The starting design was a 116-residue nanobody directed at a RelE/StbE family mRNA interferase toxin, part of a type II toxin-antitoxin system from Methanosarcinales.

Target: MICLWGDVVNYDLLYTSTFKKQIERFKKKDKALMGELMKKVEKLRDLPYSGKPLKYRLSYHRSLRVKGKYRLIYSVDETKSTVTLVAFGHRKEVYGLMLFSFKEDPGE

Starting nanobody: QLQLVESGGGLVQAGGSLRLSCTASGSYYAIGWFRQGPGKEREFVAYIEASSGSTYYADSVKGRFTISRDNAKNTLYLQMNSLKSEDTAVYYCAAARERYTIDLVWGKGTRVTVSS

This is the structural model for those sequences.
Amino acid sequence: MICLWGDVVNYDLLYTSTFKKQIERFKKKDKALMGELMKKVEKLRDLPYSGKPLKYRLSYHRSLRVKGKYRLIYSVDETKSTVTLVAFGHRKEVYGLMLFSFKEDPGE
Amino acid sequence: QLQLVESGGGLVQAGGSLRLSCTASGSYYAIGWFRQGPGKEREFVAYIEASSGSTYYADSVKGRFTISRDNAKNTLYLQMNSLKSEDTAVYYCAAARERYTIDLVWGKGTRVTVSS
Repeated sequence: MICLWGDVVNYDLLYTSTFKKQIERFKKKDKALMGELMKKVEKLRDLPYSGKPLKYRLSYHRSLRVKGKYRLIYSVDETKSTVTLVAFGHRKEVYGLMLFSFKEDPGE
Repeated sequence: QLQLVESGGGLVQAGGSLRLSCTASGSYYAIGWFRQGPGKEREFVAYIEASSGSTYYADSVKGRFTISRDNAKNTLYLQMNSLKSEDTAVYYCAAARERYTIDLVWGKGTRVTVSS
């Protein structure tokens, strides 16, 4: 439940298997990138709508930019007050995941 | 629990051909291939949608790669022709267990090396 009159609503974080595997890879590859990612992730507990809404058939998914060329994809469930971290990576990998799931030709 | 097992990777000369296989242990809505070359980000290659059979290819592989399935064996294939050194990568099979998701199940990958 979100209250607009002074109560703080913290969203619980959930993780997909895709996100967990990507994080394990990036922990080995780029520690600074992981630090920036974790800062953005912690802000989502309070500001879940700070990411840009995605187009087309991803009705509840949003994208946050991390260090320029990287994207965090997440979704928000208001009824459960949860944020699910769905995928993270370079924009080419992340948008490939989106193409994969929608059968639409984005011209790329 | 859906599991994906790739095979068919190897060393091949530029201009050559190779066929990758991916056997799935269960059902999916879409299945396909990503790849990651040395020092590069993982990128989409191709997919096929289970119910319709519709396919989609990345621009870099159109006309050279063909994705197909043998439903009796629950096996996905990637026929790679006219291979280039740029196609050198670990190729990953990936599947969506539900419609409209980007939370995919991943195989361990199979390595393809294209020599000049």

Residues are numbered sequentially along each chain, without an antibody numbering scheme. All structures and outcomes here were computed, so the effects are plausible predictions that no measurement has confirmed.

The binder gathered A30, F34, F44, Y47 and L104 around F100, an aromatic residue on a target helix. Binder I102 lay against target I73, V86, L97 and F102, while binder D103 hydrogen-bonded to target S17 and T18. Each round made replacements in the parent, the best binder up to that point.

Round 1 tried Y47W+D103F, changing the tyrosine resting on target L99 and F100 and the aspartate bonded to target S17 and T18. The variant came out far behind in the prediction and could not be placed reliably. Either larger side chain may have been hard to accommodate.

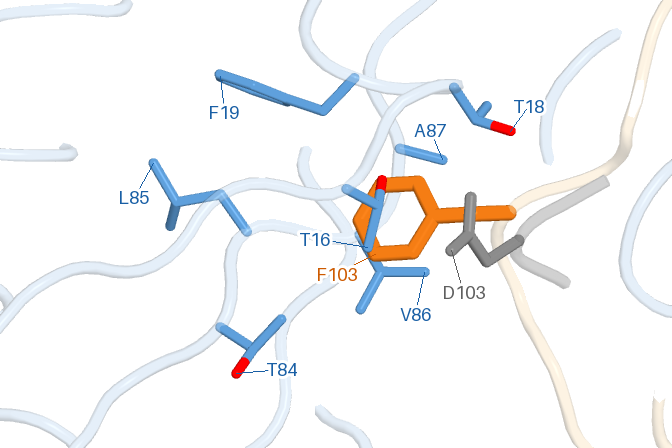
D103F overlaid on the parent's pose near target T16, T18 and V86, with the old side chain gray, the new one orange and target residues blue. In every panel, a dashed line is a polar contact in that particular model; the text counts only contacts that most of the models share.

Round 2 made A94V+A95V, at two alanines that only grazed target F100. The calculation favored the pair, which became the parent. Binder V94 now pressed against that ring, as did A96, while V95 stayed marginal. Better nonpolar packing probably outweighed a lost salt bridge between binder R42 and target E93, though neither valine was tested alone.

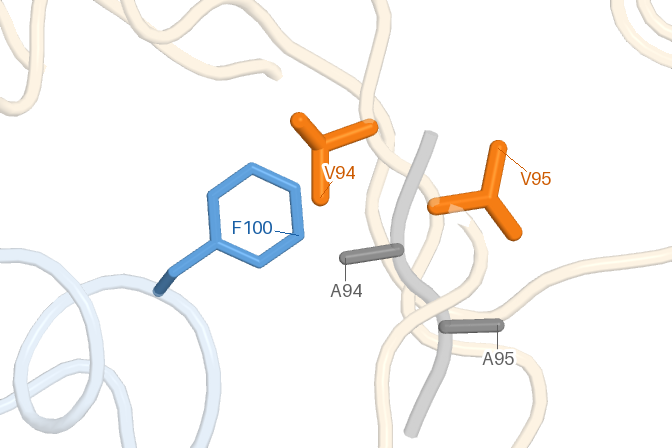
A94V+A95V beside target F100.

In round 3, V94E+I102L altered the valine on target F100 and the isoleucine touching target T16, T18, V86, L97 and M98. It was strongly disfavored, with no dependable binding geometry. Burying a carboxylate beside a phenyl ring is costly, making the glutamate the likelier cause.

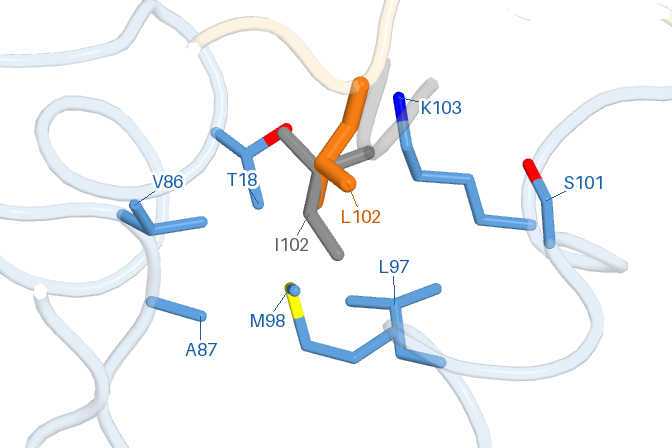
I102L among target T18, V86, L97 and M98.

Round 4, G32M+Y56L, replaced a glycine that skimmed target F100 and a tyrosine with no persistent contact in this parent. The variant fell far behind in the prediction, and its placement was uncertain. The old contacts do not explain this, though methionine may not fit where glycine did.

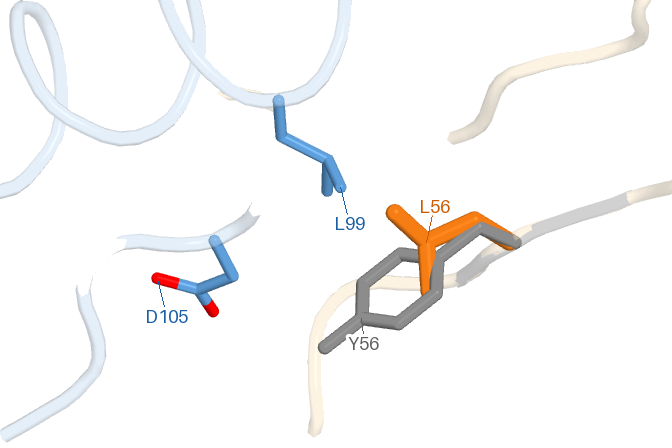
Y56L overlaid on the parent's pose near target L99 and D105.

Round 5 combined A96D+I102L, at the alanine against target F100 and the isoleucine on the patch around target V86 and L97. Predicted binding was essentially unchanged, and the parent stayed. Binder D96 still met the ring, and L102 kept much of the patch while reaching target S101 and F102. Leucine thus seemed an acceptable substitute, adding to the suspicion on V94E.

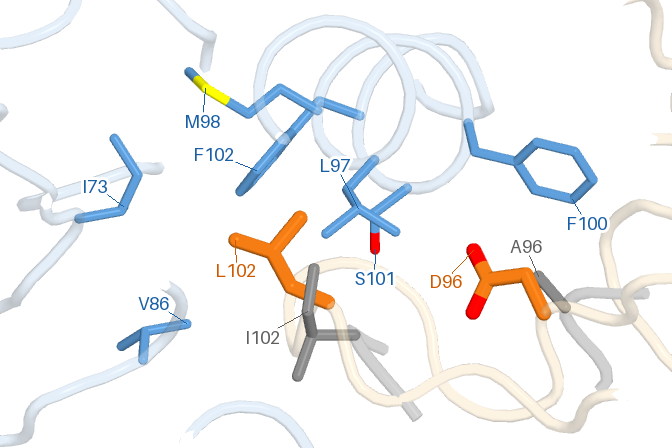
A96D+I102L with target V86, L97, F100 and F102.

Round 6 tested V94A+D103E, shortening the valine on target F100 and lengthening the aspartate bonded to target S17 and T18. The calculation heavily disfavored it and gave no trustworthy pose. Lost packing and a displaced carboxylate could both have contributed.

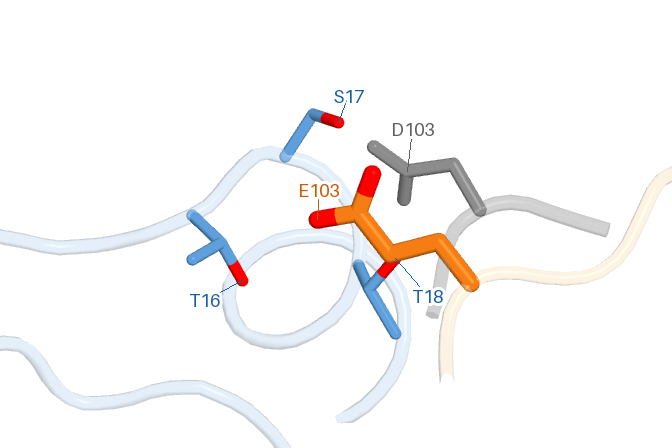
D103E beside target T16, S17 and T18.

Round 7 introduced Y100P+D103P. Binder Y100 had leaned on target R57 and F102 and shared a backbone hydrogen bond with target S101, while the aspartate held target S17 and T18. The pair was predicted to weaken binding greatly, and no clear pose emerged. Proline restricts the backbone and lacks an amide hydrogen, so the loop may have lost its binding shape.

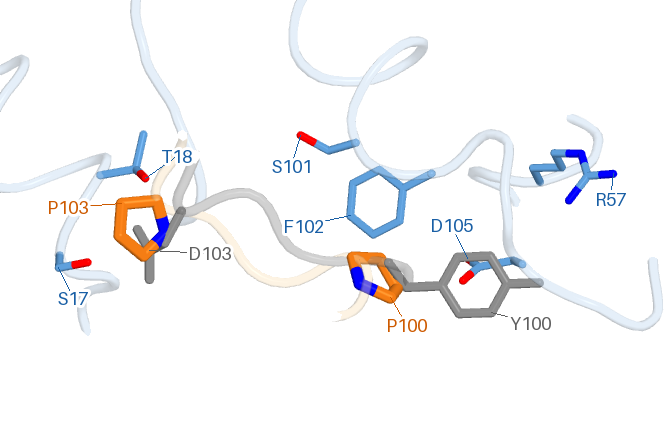
Y100P+D103P near target S17, T18, R57, S101 and F102.

In round 8, V94I+V95L enlarged the valine touching target F100 and its more peripheral neighbor. This came out behind in the prediction. Binder I94 still reached the ring, but binder F34 and F44 lost contact with it, suggesting that the added bulk displaced other partners.

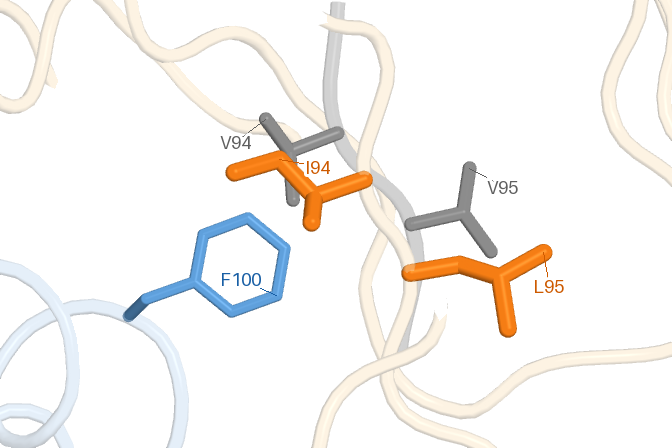
V94I+V95L beside target F100.

Round 9 made the single replacement A30R, at another alanine lying against target F100. It was predicted to strengthen binding and was carried forward. The arginine kept that contact, hydrogen-bonded to the backbone of target F100 and K103, and formed a salt bridge with target D105. Binder Y47 also engaged that aspartate, and binder R42 regained its salt bridge. Arginine probably suited the site because its nonpolar stem could cover the ring while its charged tip reached oxygens beyond.

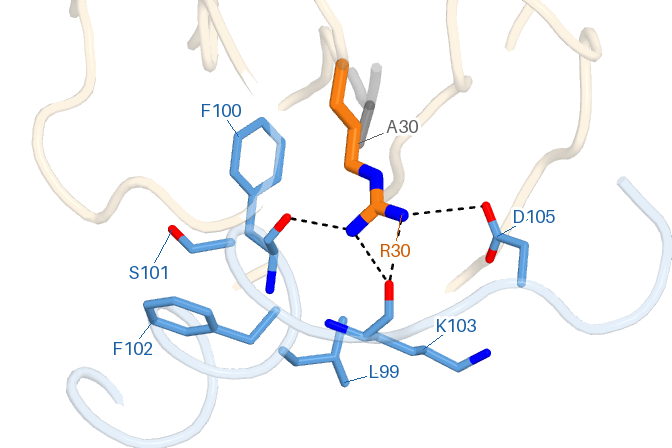
A30R with target F100, K103 and D105.

Round 10, Y47V, removed a ring that touched target L99 and F100 and a hydrogen bond to target D105. The calculation disfavored it. Of these partners valine retained only F100, and binder R30 lost its salt bridge. The tyrosine's reach apparently helped link the nonpolar patch to its polar edge.

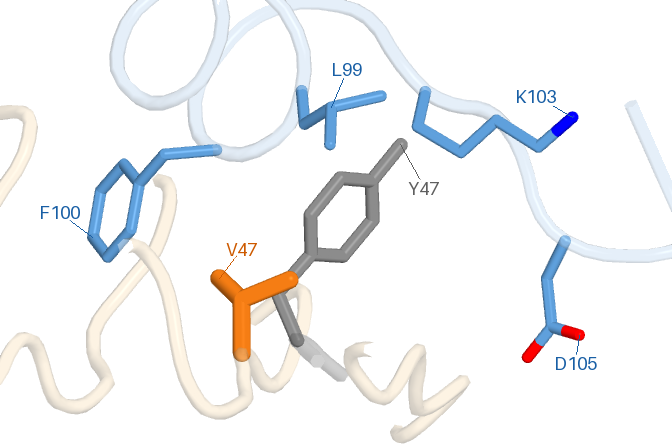
Y47V near target L99, F100 and D105.

Round 11 tried R30D+L104M. Both old residues touched target F100, and the arginine also held the target backbone and D105. The variant finished far behind in the prediction. Binder D30 kept only the ring contact, while M104 added target L97. Losing the arginine's bonds and putting negative charge near target D105 is the likeliest explanation.

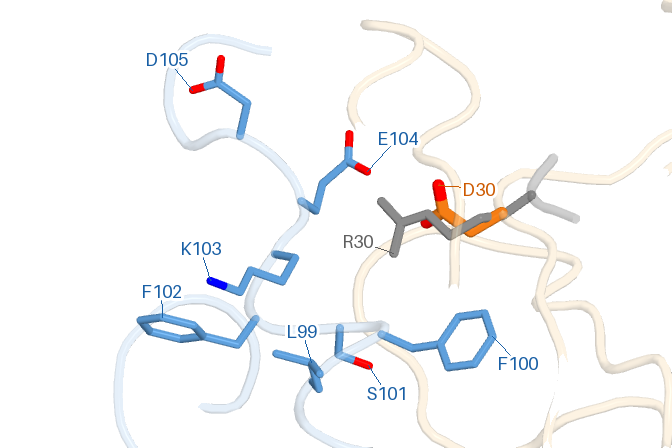
R30D near target F100, K103, E104 and D105.

In round 12, I31D changed a residue that scarcely brushed target F100. The prediction was about level with the parent, which was retained. The aspartate was equally remote, suggesting that this side chain had little part in recognition.

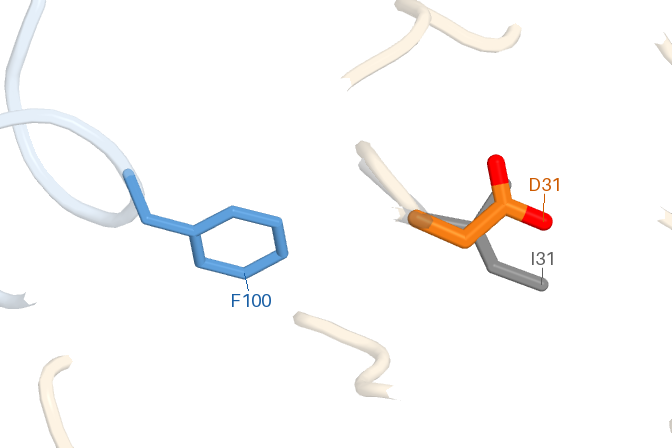
I31D and target F100.

Round 13, R30N+Y47N, replaced two residues that each spanned target F100 and D105. Binding was predicted to weaken. Both asparagines touched the ring, and binder N47 hydrogen-bonded to the backbone of target F100, but neither engaged target D105. They were probably too short.

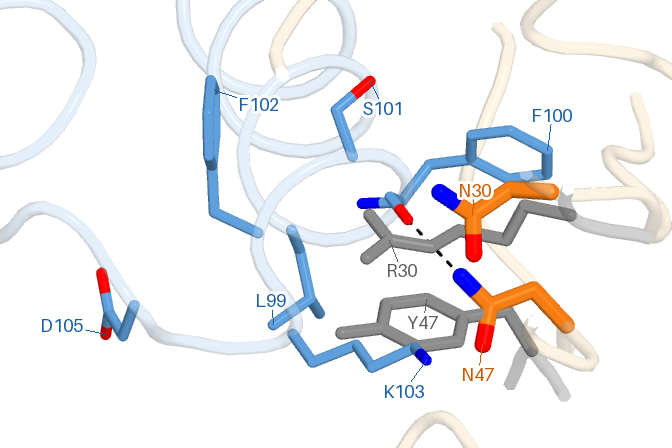
R30N+Y47N with target L99, F100, K103 and D105.

Round 14 paired R30A+I102L, changing the arginine bonded to target F100, K103 and D105 and the isoleucine against target T16, T18, V86 and L97. It was strongly disfavored by the calculation. Alanine made none of the arginine's polar bonds, whereas leucine still occupied the nonpolar patch. Since leucine had been tolerated in round 5, the missing arginine probably mattered more.

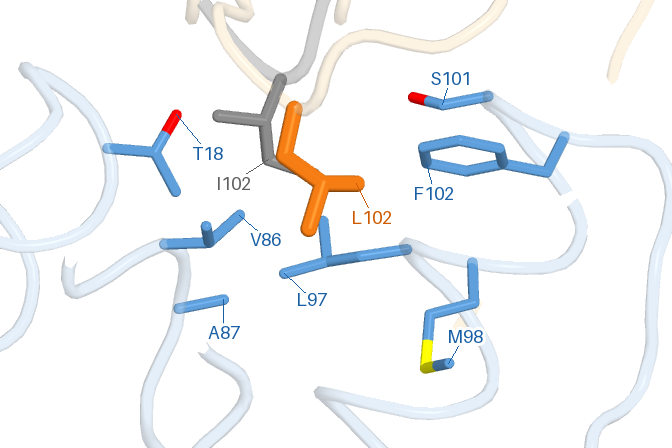
I102L among target V86, L97, M98 and F102.

Round 15 made T101V+D103K. The threonine's backbone had bonded to target S101, and the aspartate to target S17 and T18. The calculation showed no real preference, so the parent stood. Valine preserved the backbone bond, while lysine found no lasting partner. The aspartate's bonds therefore seemed dispensable here, and their loss alone may not explain rounds 1, 6 and 7.

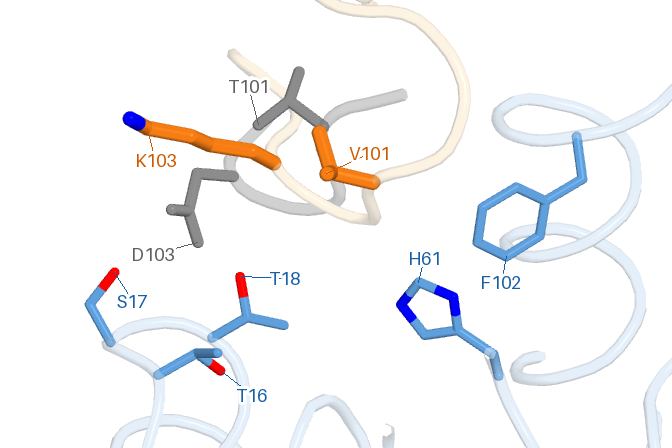
T101V+D103K near target T16, S17, T18 and F102.

Round 16 tested Y29K+T101H, at a tyrosine just grazing target K103 and the threonine whose backbone bonded to target S101. The pair came out ahead in the prediction and was kept. Lysine made no stable contact, and histidine maintained the backbone bond. Target D105 exchanged its bonds to binder R30 and Y47 for one to binder S52, and binder A96 returned to target F100. These shifts do not clearly explain the gain, and neither replacement can be credited alone.

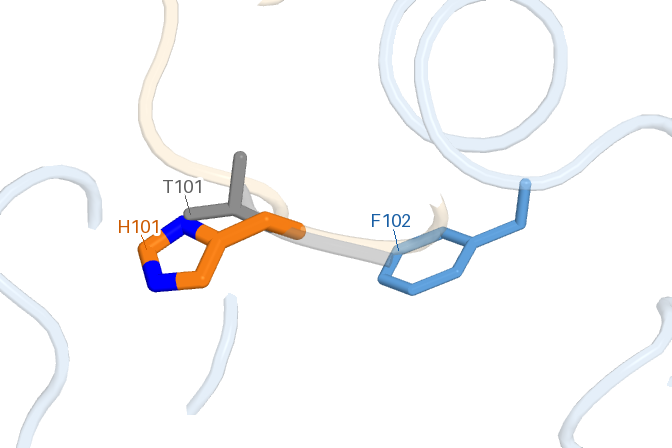
T101H beside target F102.

That variant was the best overall. It carried Y29K+A30R+A94V+A95V+T101H and stood far ahead of the start in the prediction, with a confidently modelled interface.

Final nanobody: QLQLVESGGGLVQAGGSLRLSCTASGSYKRIGWFRQGPGKEREFVAYIEASSGSTYYADSVKGRFTISRDNAKNTLYLQMNSLKSEDTAVYYCVVARERYHIDLVWGKGTRVTVSS

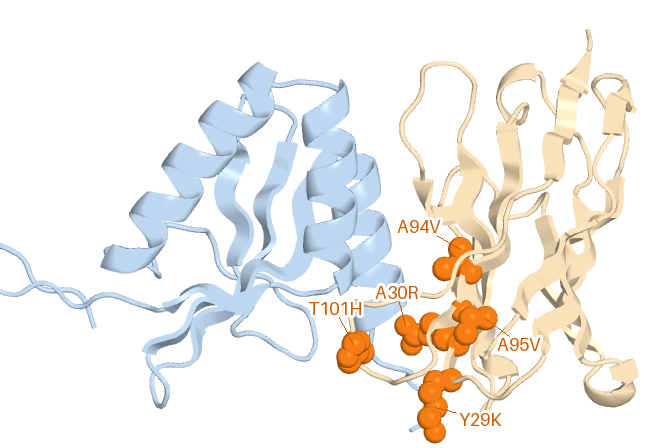
The final complex, with the target pale blue, the binder pale orange and side chains that differ from the start as orange spheres.

The predictions favor a binder that closely surrounds target F100 and its neighbors L97 and L99. Binder aromatics F34, F44, Y47 and W106 supplied much of this surface, together with L104. The valine pair at binder positions 94 and 95 did better than the smaller or larger pairs tried. Binder position 30 was best served by arginine, which reached the target backbone, and position 47 by tyrosine. Target D105 was met in the end by binder S52, S54 and R99.

In the binder's long loop, the predictions support isoleucine or leucine at 102, against target V86 and L97, and a backbone at 100 and 101 able to bond to target S101. They argue against short or acidic residues at binder position 30 and small ones at 47. On the less certain evidence of paired replacements, they also caution against charge at 94, extra bulk at 32, 47 or 94 and 95, and prolines in the loop.